Designing an antibody against a Roadblock/LAMTOR2 domain protein

A lysine sits at the end of a helix, offering a long, greasy stem and a positively charged tip. It marks our site on a Roadblock/LAMTOR2 domain-containing protein from Gammaproteobacteria, and the binder is an antibody Fv.

Target: MTESFNQVFSDIESKLKHVKVLNLTTADGFPLFTQCIDGFDIETDKLSAVTSSLTALSKAAAKQLLTSQFESTCIETDKGLLYMIQTNYQDKQCILSMLSGDKPNLAQIRYFMNKLAKYIETATLSADK

Starting design: VH: EVKLHQSGAELVNPGASVKISCKAPGYTSVLNLTEWVKQRPGHGLEWIGEIDVDDGYTNYNEKFKDKATFTADTSSNTAYMQLSSLTSDDSAVYYCAKYPFRYWGQGTTVTVSS VL: DIELTQSPSSMYASLGERVTITCKASQDVGKSLNWFQQKPGKSPKTLIYHADKLMDGVPSRFSGSGSGQDYSLIISSLEFEDMGIYYCLQISADTWTFGGGTKLELK

Every structure and outcome here is a model's prediction, plausible but untested by experiment.

That lysine is K15, and the site spans its helix and another carrying Y111, F112, K115 and Y119. Binder residues are labeled HC (heavy chain) or LC (light chain) and numbered sequentially along each chain; unlabeled residues are the target's. Each step mutates the best design so far, the working design.

Step 1. The mutations are HC S29->L, HC Y99->S and HC R102->Y. All three original residues meet D11: the serine by a hydrogen bond, the arginine by a salt bridge, and the tyrosine by packing, while also reaching S14 and K15. With these mutations, the binder is predicted to grip the target worse, so they are dropped. The leucine rests against E3, and the other replacements only graze D11. Stripping that carboxylate of its partners probably hurts.

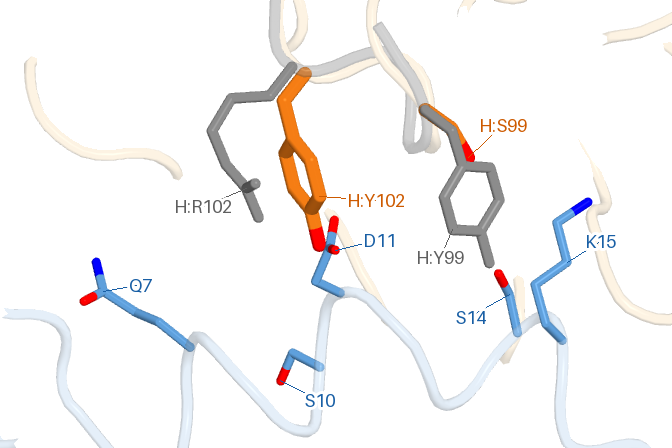
HC Y99->S and HC R102->Y near D11, S14 and K15, with old side chains gray, new ones orange and target residues blue. The close-ups each come from a single predicted structure, whose polar contacts are dashed; the text follows the consensus of the predictions, so the two can differ.

Step 2. HC Y99->M alone replaces the CDR-H3 ring that lies against D11 and K15 and hydrogen-bonds to S14. In the model it appears to impair binding, and the tyrosine stays. Methionine keeps only the D11 contact, though HC L31 and HC L33 pick up packing on K15. A flexible chain may be a poor substitute for a flat ring.

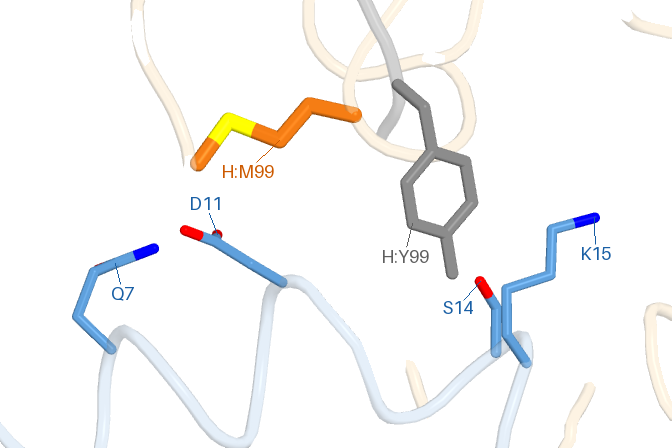
HC Y99->M beside D11, S14 and K15.

Step 3. Next come HC V30->Y, HC L31->W and HC D52->V. The valine and leucine cover a hydrophobic patch made of V8, I12, F112, L116 and Y119, while the aspartate bonds to Y111 and K115. This CDR-H1 and CDR-H2 combination weakens predicted binding and is set aside. Both aromatics find packing, but HC V52 merely leans on Y111, and HC D55 also loses its salt bridge to K115. The extra bulk may not repay the lost charge pairing.

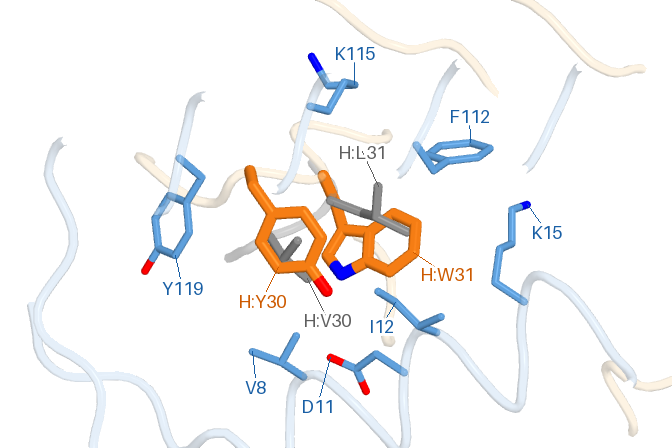
HC V30->Y and HC L31->W among V8, I12, F112 and Y119.

Step 4. HC L33->Q changes a residue that brushes K15 and F112, HC D52->G a partner of Y111 and K115, and HC Y99->L the ring on D11 and K15. In this variant, computed recognition of the target is far poorer, and it is discarded. The model cannot place the binder with confidence, so there are no new contacts to read. Disturbing the hold on both helices at once is a plausible cause.

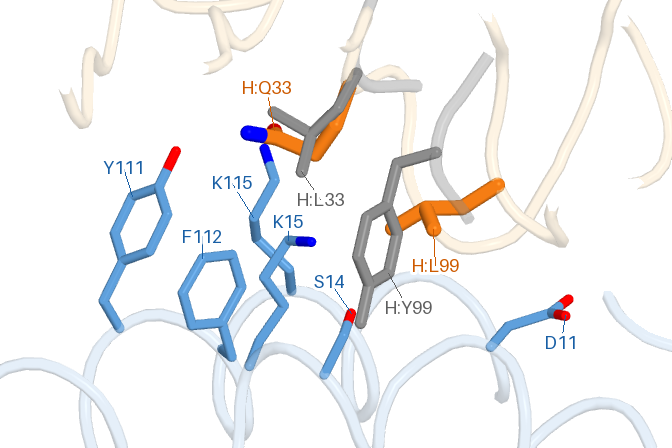
HC Y99->L and HC L33->Q, with D11, K15 and F112.

Step 5. HC T28->R changes a CDR-H1 threonine that only skims M1. With it, the modeled association seems to improve, and this becomes the working design. The arginine lies along Y119 and hydrogen-bonds to T122, while elsewhere LC K31 pairs with D38. A long side chain with a polar tip likely suits this edge by reaching surface that threonine cannot.

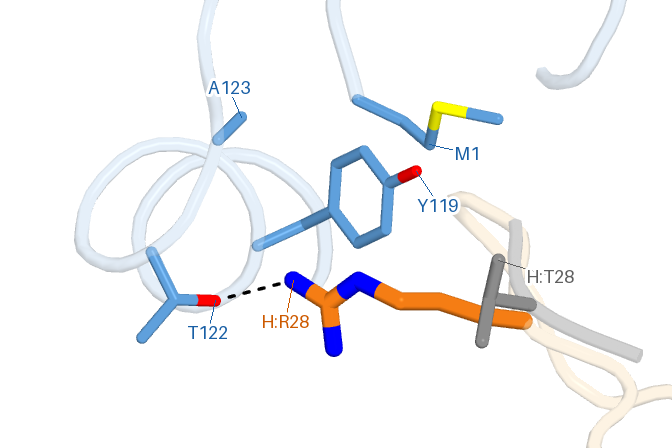
HC T28->R with M1, Y119 and T122.

Step 6. HC Y99->F removes the hydroxyl from a tyrosine that now packs against D11, I12 and K15 and hydrogen-bonds to S14 and nearby backbone. The binder is predicted to roughly match the working design, which keeps its tyrosine. Phenylalanine sits against S14 and K15, and new polar contacts appear elsewhere, including LC K53 with E13. Taken with the methionine result, this suggests that the ring matters more than the hydroxyl.

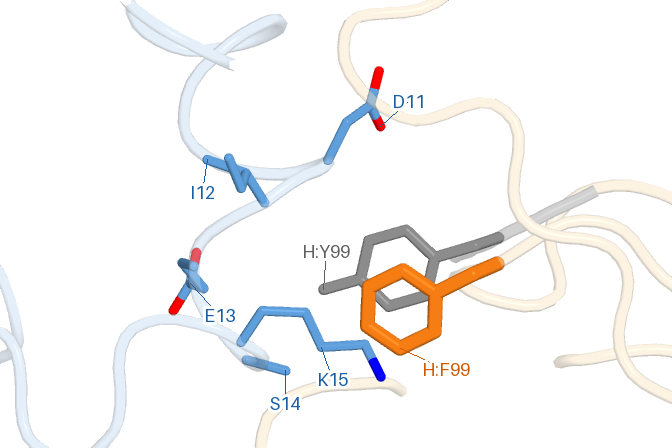
HC Y99->F beside D11, S14 and K15.

Step 7. HC V30->L alters the valine on the hydrophobic patch, while LC Y49->R and LC H50->F replace hydrogen-bond partners of Q7 and E13, respectively. The resulting binder is expected to grip worse and is not kept. LC R49 forms a salt bridge with D11 and LC F50 meets S14, but the leucine misses V8, and HC R28 loses Y119 and T122. Those CDR-H1 losses could outweigh the new charge pair.

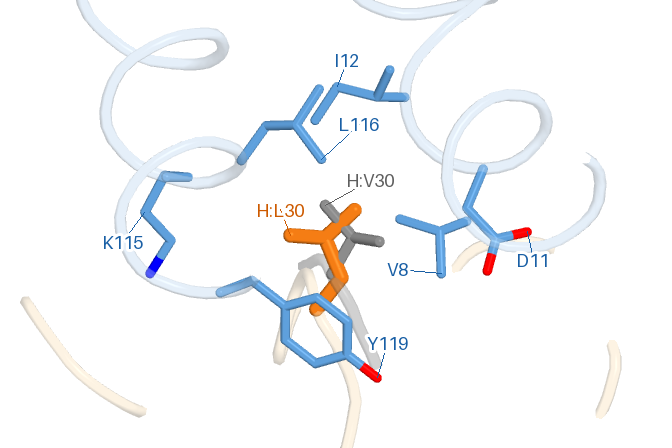
HC V30->L among V8, I12, L116 and Y119.

Step 8. The mutations are HC S29->G, HC L33->F, HC D54->E and LC G30->R. Each original residue makes only glancing contact: the serine with D11 and Y119, the leucine with K15, the aspartate with K115 and the glycine with E13. Modeled together, they appear to enhance binding, and all are carried forward. HC F33 packs against K15, Y111 and F112, and LC R30 takes over the D38 salt bridge from LC K31; the other two remain marginal. The ring plausibly fills space between the helices, though no mutation can claim the gain alone.

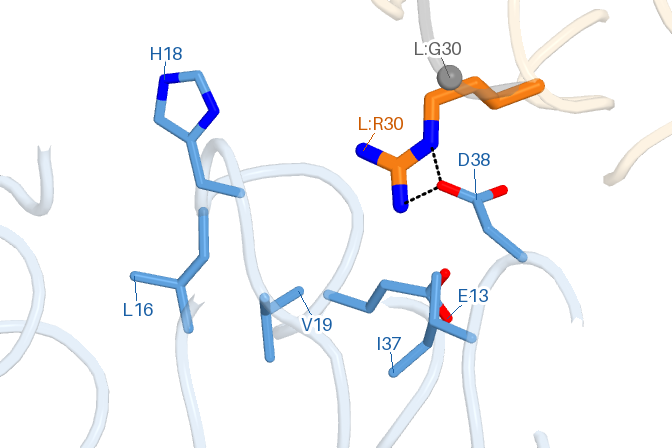
LC G30->R near E13, L16 and D38.

Step 9. HC G29->M and LC K53->T change residues at the fringe, near Y119 and N6. With them come HC Y99->D, at the ring on D11 and K15, and LC S92->D, where the backbone bonds to K17. This set greatly weakens predicted binding and is dropped. No reliable bound structure emerges. One suspect is HC D99, which trades the ring for a negative charge where D11 would be its neighbor.

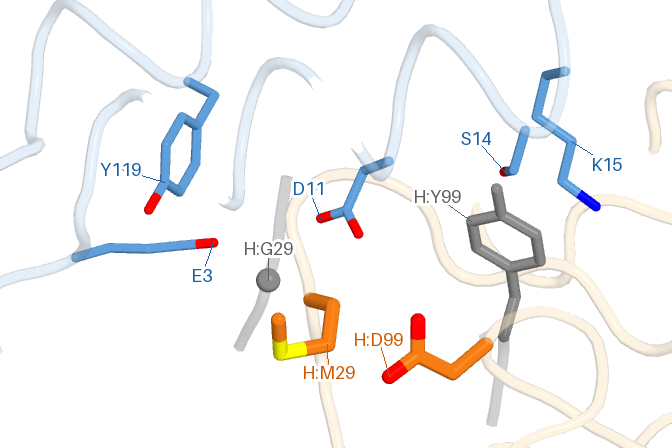
HC Y99->D and HC G29->M, with D11, K15 and Y119.

Step 10. Three side chains shrink: LC S32->G, LC K53->T and LC W96->S. The serine hydrogen-bonds to S14, the lysine grazes N6, and the tryptophan rests on K15. In this variant, predicted recognition is better, making it the working design. The glycine hardly reaches S14, the other two make no lasting contact, and LC R30 lets go of D38. Meanwhile LC H50 packs against S10 and LC I91 against S14. The light chain may settle more comfortably, but the contacts do not really explain the gain.

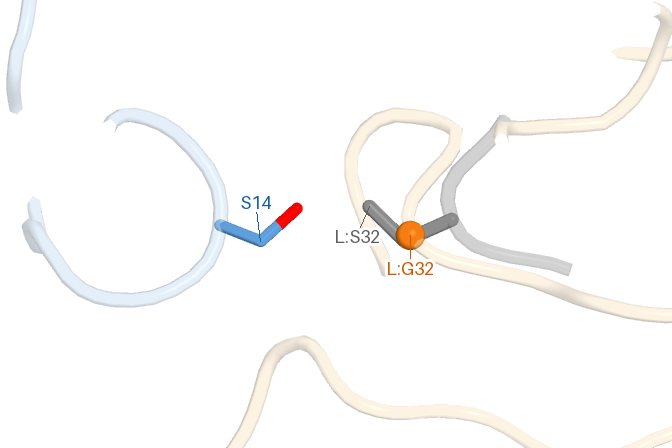
LC S32->G next to S14.

Step 11. HC F33->V replaces the ring on K15 and F112, and HC D55->S a partner of Y111 and K115. They come with LC I91->Y, which changes a residue packed on S14, and LC S92->D, at the margin of S14 and K17. The modeled association seems to deteriorate sharply, so none is kept. The valine loses touch with the target, and the serine just brushes Y111. LC Y91 still meets S14, and LC D92 gains a salt bridge to K17 as LC D94 loses one. The heavy-chain losses probably go uncompensated.

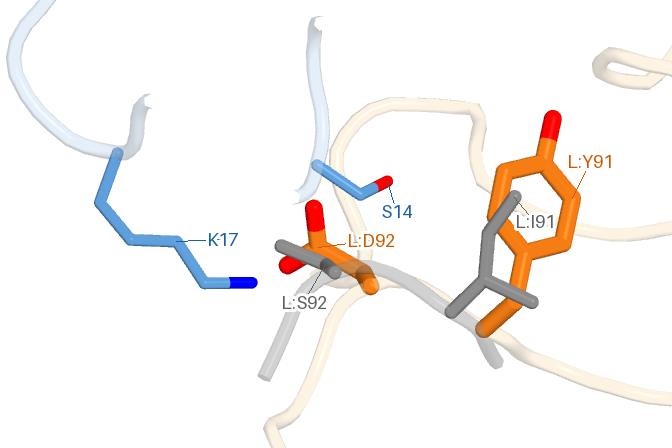
LC S92->D and LC I91->Y beside S14 and K17.

Step 12. The mutations are HC G29->S, near Y119; HC V30->T and HC L31->V, on the hydrophobic patch; and HC E50->R, at the salt bridge to K15. This binder is predicted to fall far short of the working design, which stands. The serine stays peripheral, the threonine gives up V8, D11 and Y119, and the valine gives up I12 and K15. HC R50 puts a positive charge close to K15. Repulsion and thinner packing likely both contribute.

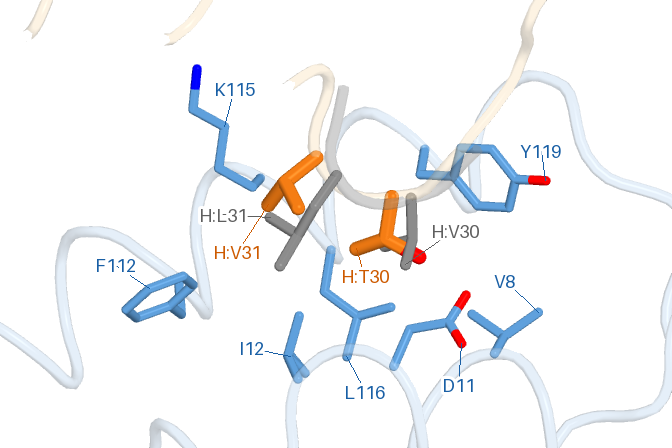
HC V30->T and HC L31->V among V8, I12, F112 and Y119.

Step 13. HC R28->Y changes the partner of Y119 and T122, and HC Y57->T a ring lying on Y111. Alongside are LC Y49->H, at the hydrogen bond to Q7, and LC S92->V, at the edge of S14 and K17. With these, the computed grip is worse, and they are left behind. HC Y28 keeps much of the arginine's role, and LC V92 meets S14. However, HC T57 scarcely reaches Y111, LC H49 touches Q7 without bonding, and HC V30 slips off I12. Several small losses may add up.

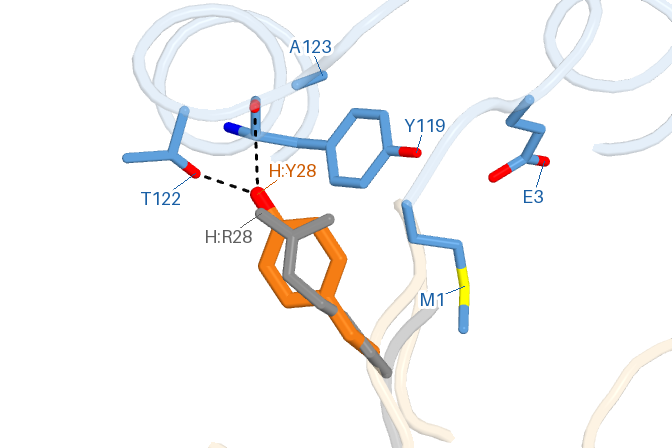
HC R28->Y with Y119 and T122.

Step 14. LC R30->N replaces an arginine now bonded to the backbone of E13 and L16, LC Y49->H the partner of Q7, and LC I91->T the residue packed on S14. In the model, this combination appears to impair binding severely and is rejected. The asparagine and histidine make only faint contacts, the threonine bonds to S14 through backbone, and HC F33 loses K15. The shorter side chains probably cannot span the same gaps.

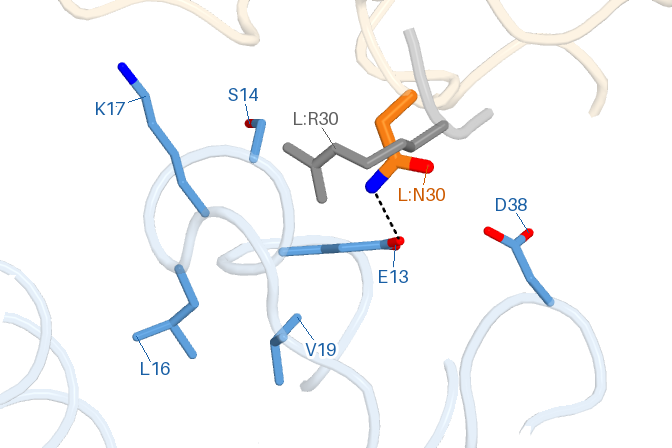
LC R30->N near E13, L16 and D38.

The best design overall comes from step 10 and carries the mutations of steps 5, 8 and 10. It is predicted to bind far better than the start, with a confidently modeled interface.

Final design: VH: EVKLHQSGAELVNPGASVKISCKAPGYRGVLNFTEWVKQRPGHGLEWIGEIDVEDGYTNYNEKFKDKATFTADTSSNTAYMQLSSLTSDDSAVYYCAKYPFRYWGQGTTVTVSS VL: DIELTQSPSSMYASLGERVTITCKASQDVRKGLNWFQQKPGKSPKTLIYHADTLMDGVPSRFSGSGSGQDYSLIISSLEFEDMGIYYCLQISADTSTFGGGTKLELK

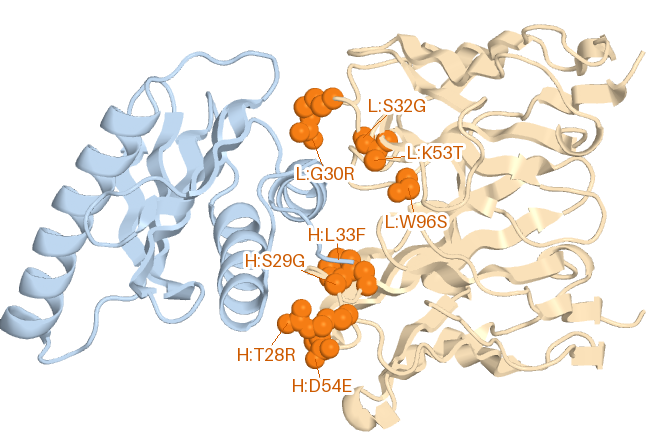
The final complex, target pale blue and binder pale orange, with side chains that differ from the start as orange spheres.

So what does this target want? The predictions favor surrounding K15 with a carboxylate at HC 50 and aromatic rings at HC 33 and HC 99. They favor aliphatic HC V30 and HC L31 on the hydrophobic patch, and HC D52, HC D55 and HC Y57 around Y111 and K115. At the edges, they favor HC R28 reaching Y119 and T122, HC R102 paired with D11, LC R30 on the backbone of E13 and L16, LC Y49 on Q7, LC I91 on S14 and LC D94 at K17. Small residues suit LC 32 and LC 96.

They disfavor losing the ring at HC 99, placing positive charge against K15, removing the acids near K115, and resizing the residues on the hydrophobic patch. Only HC 28 and HC 99 are mutated in isolation, so the other preferences are inferred from combinations.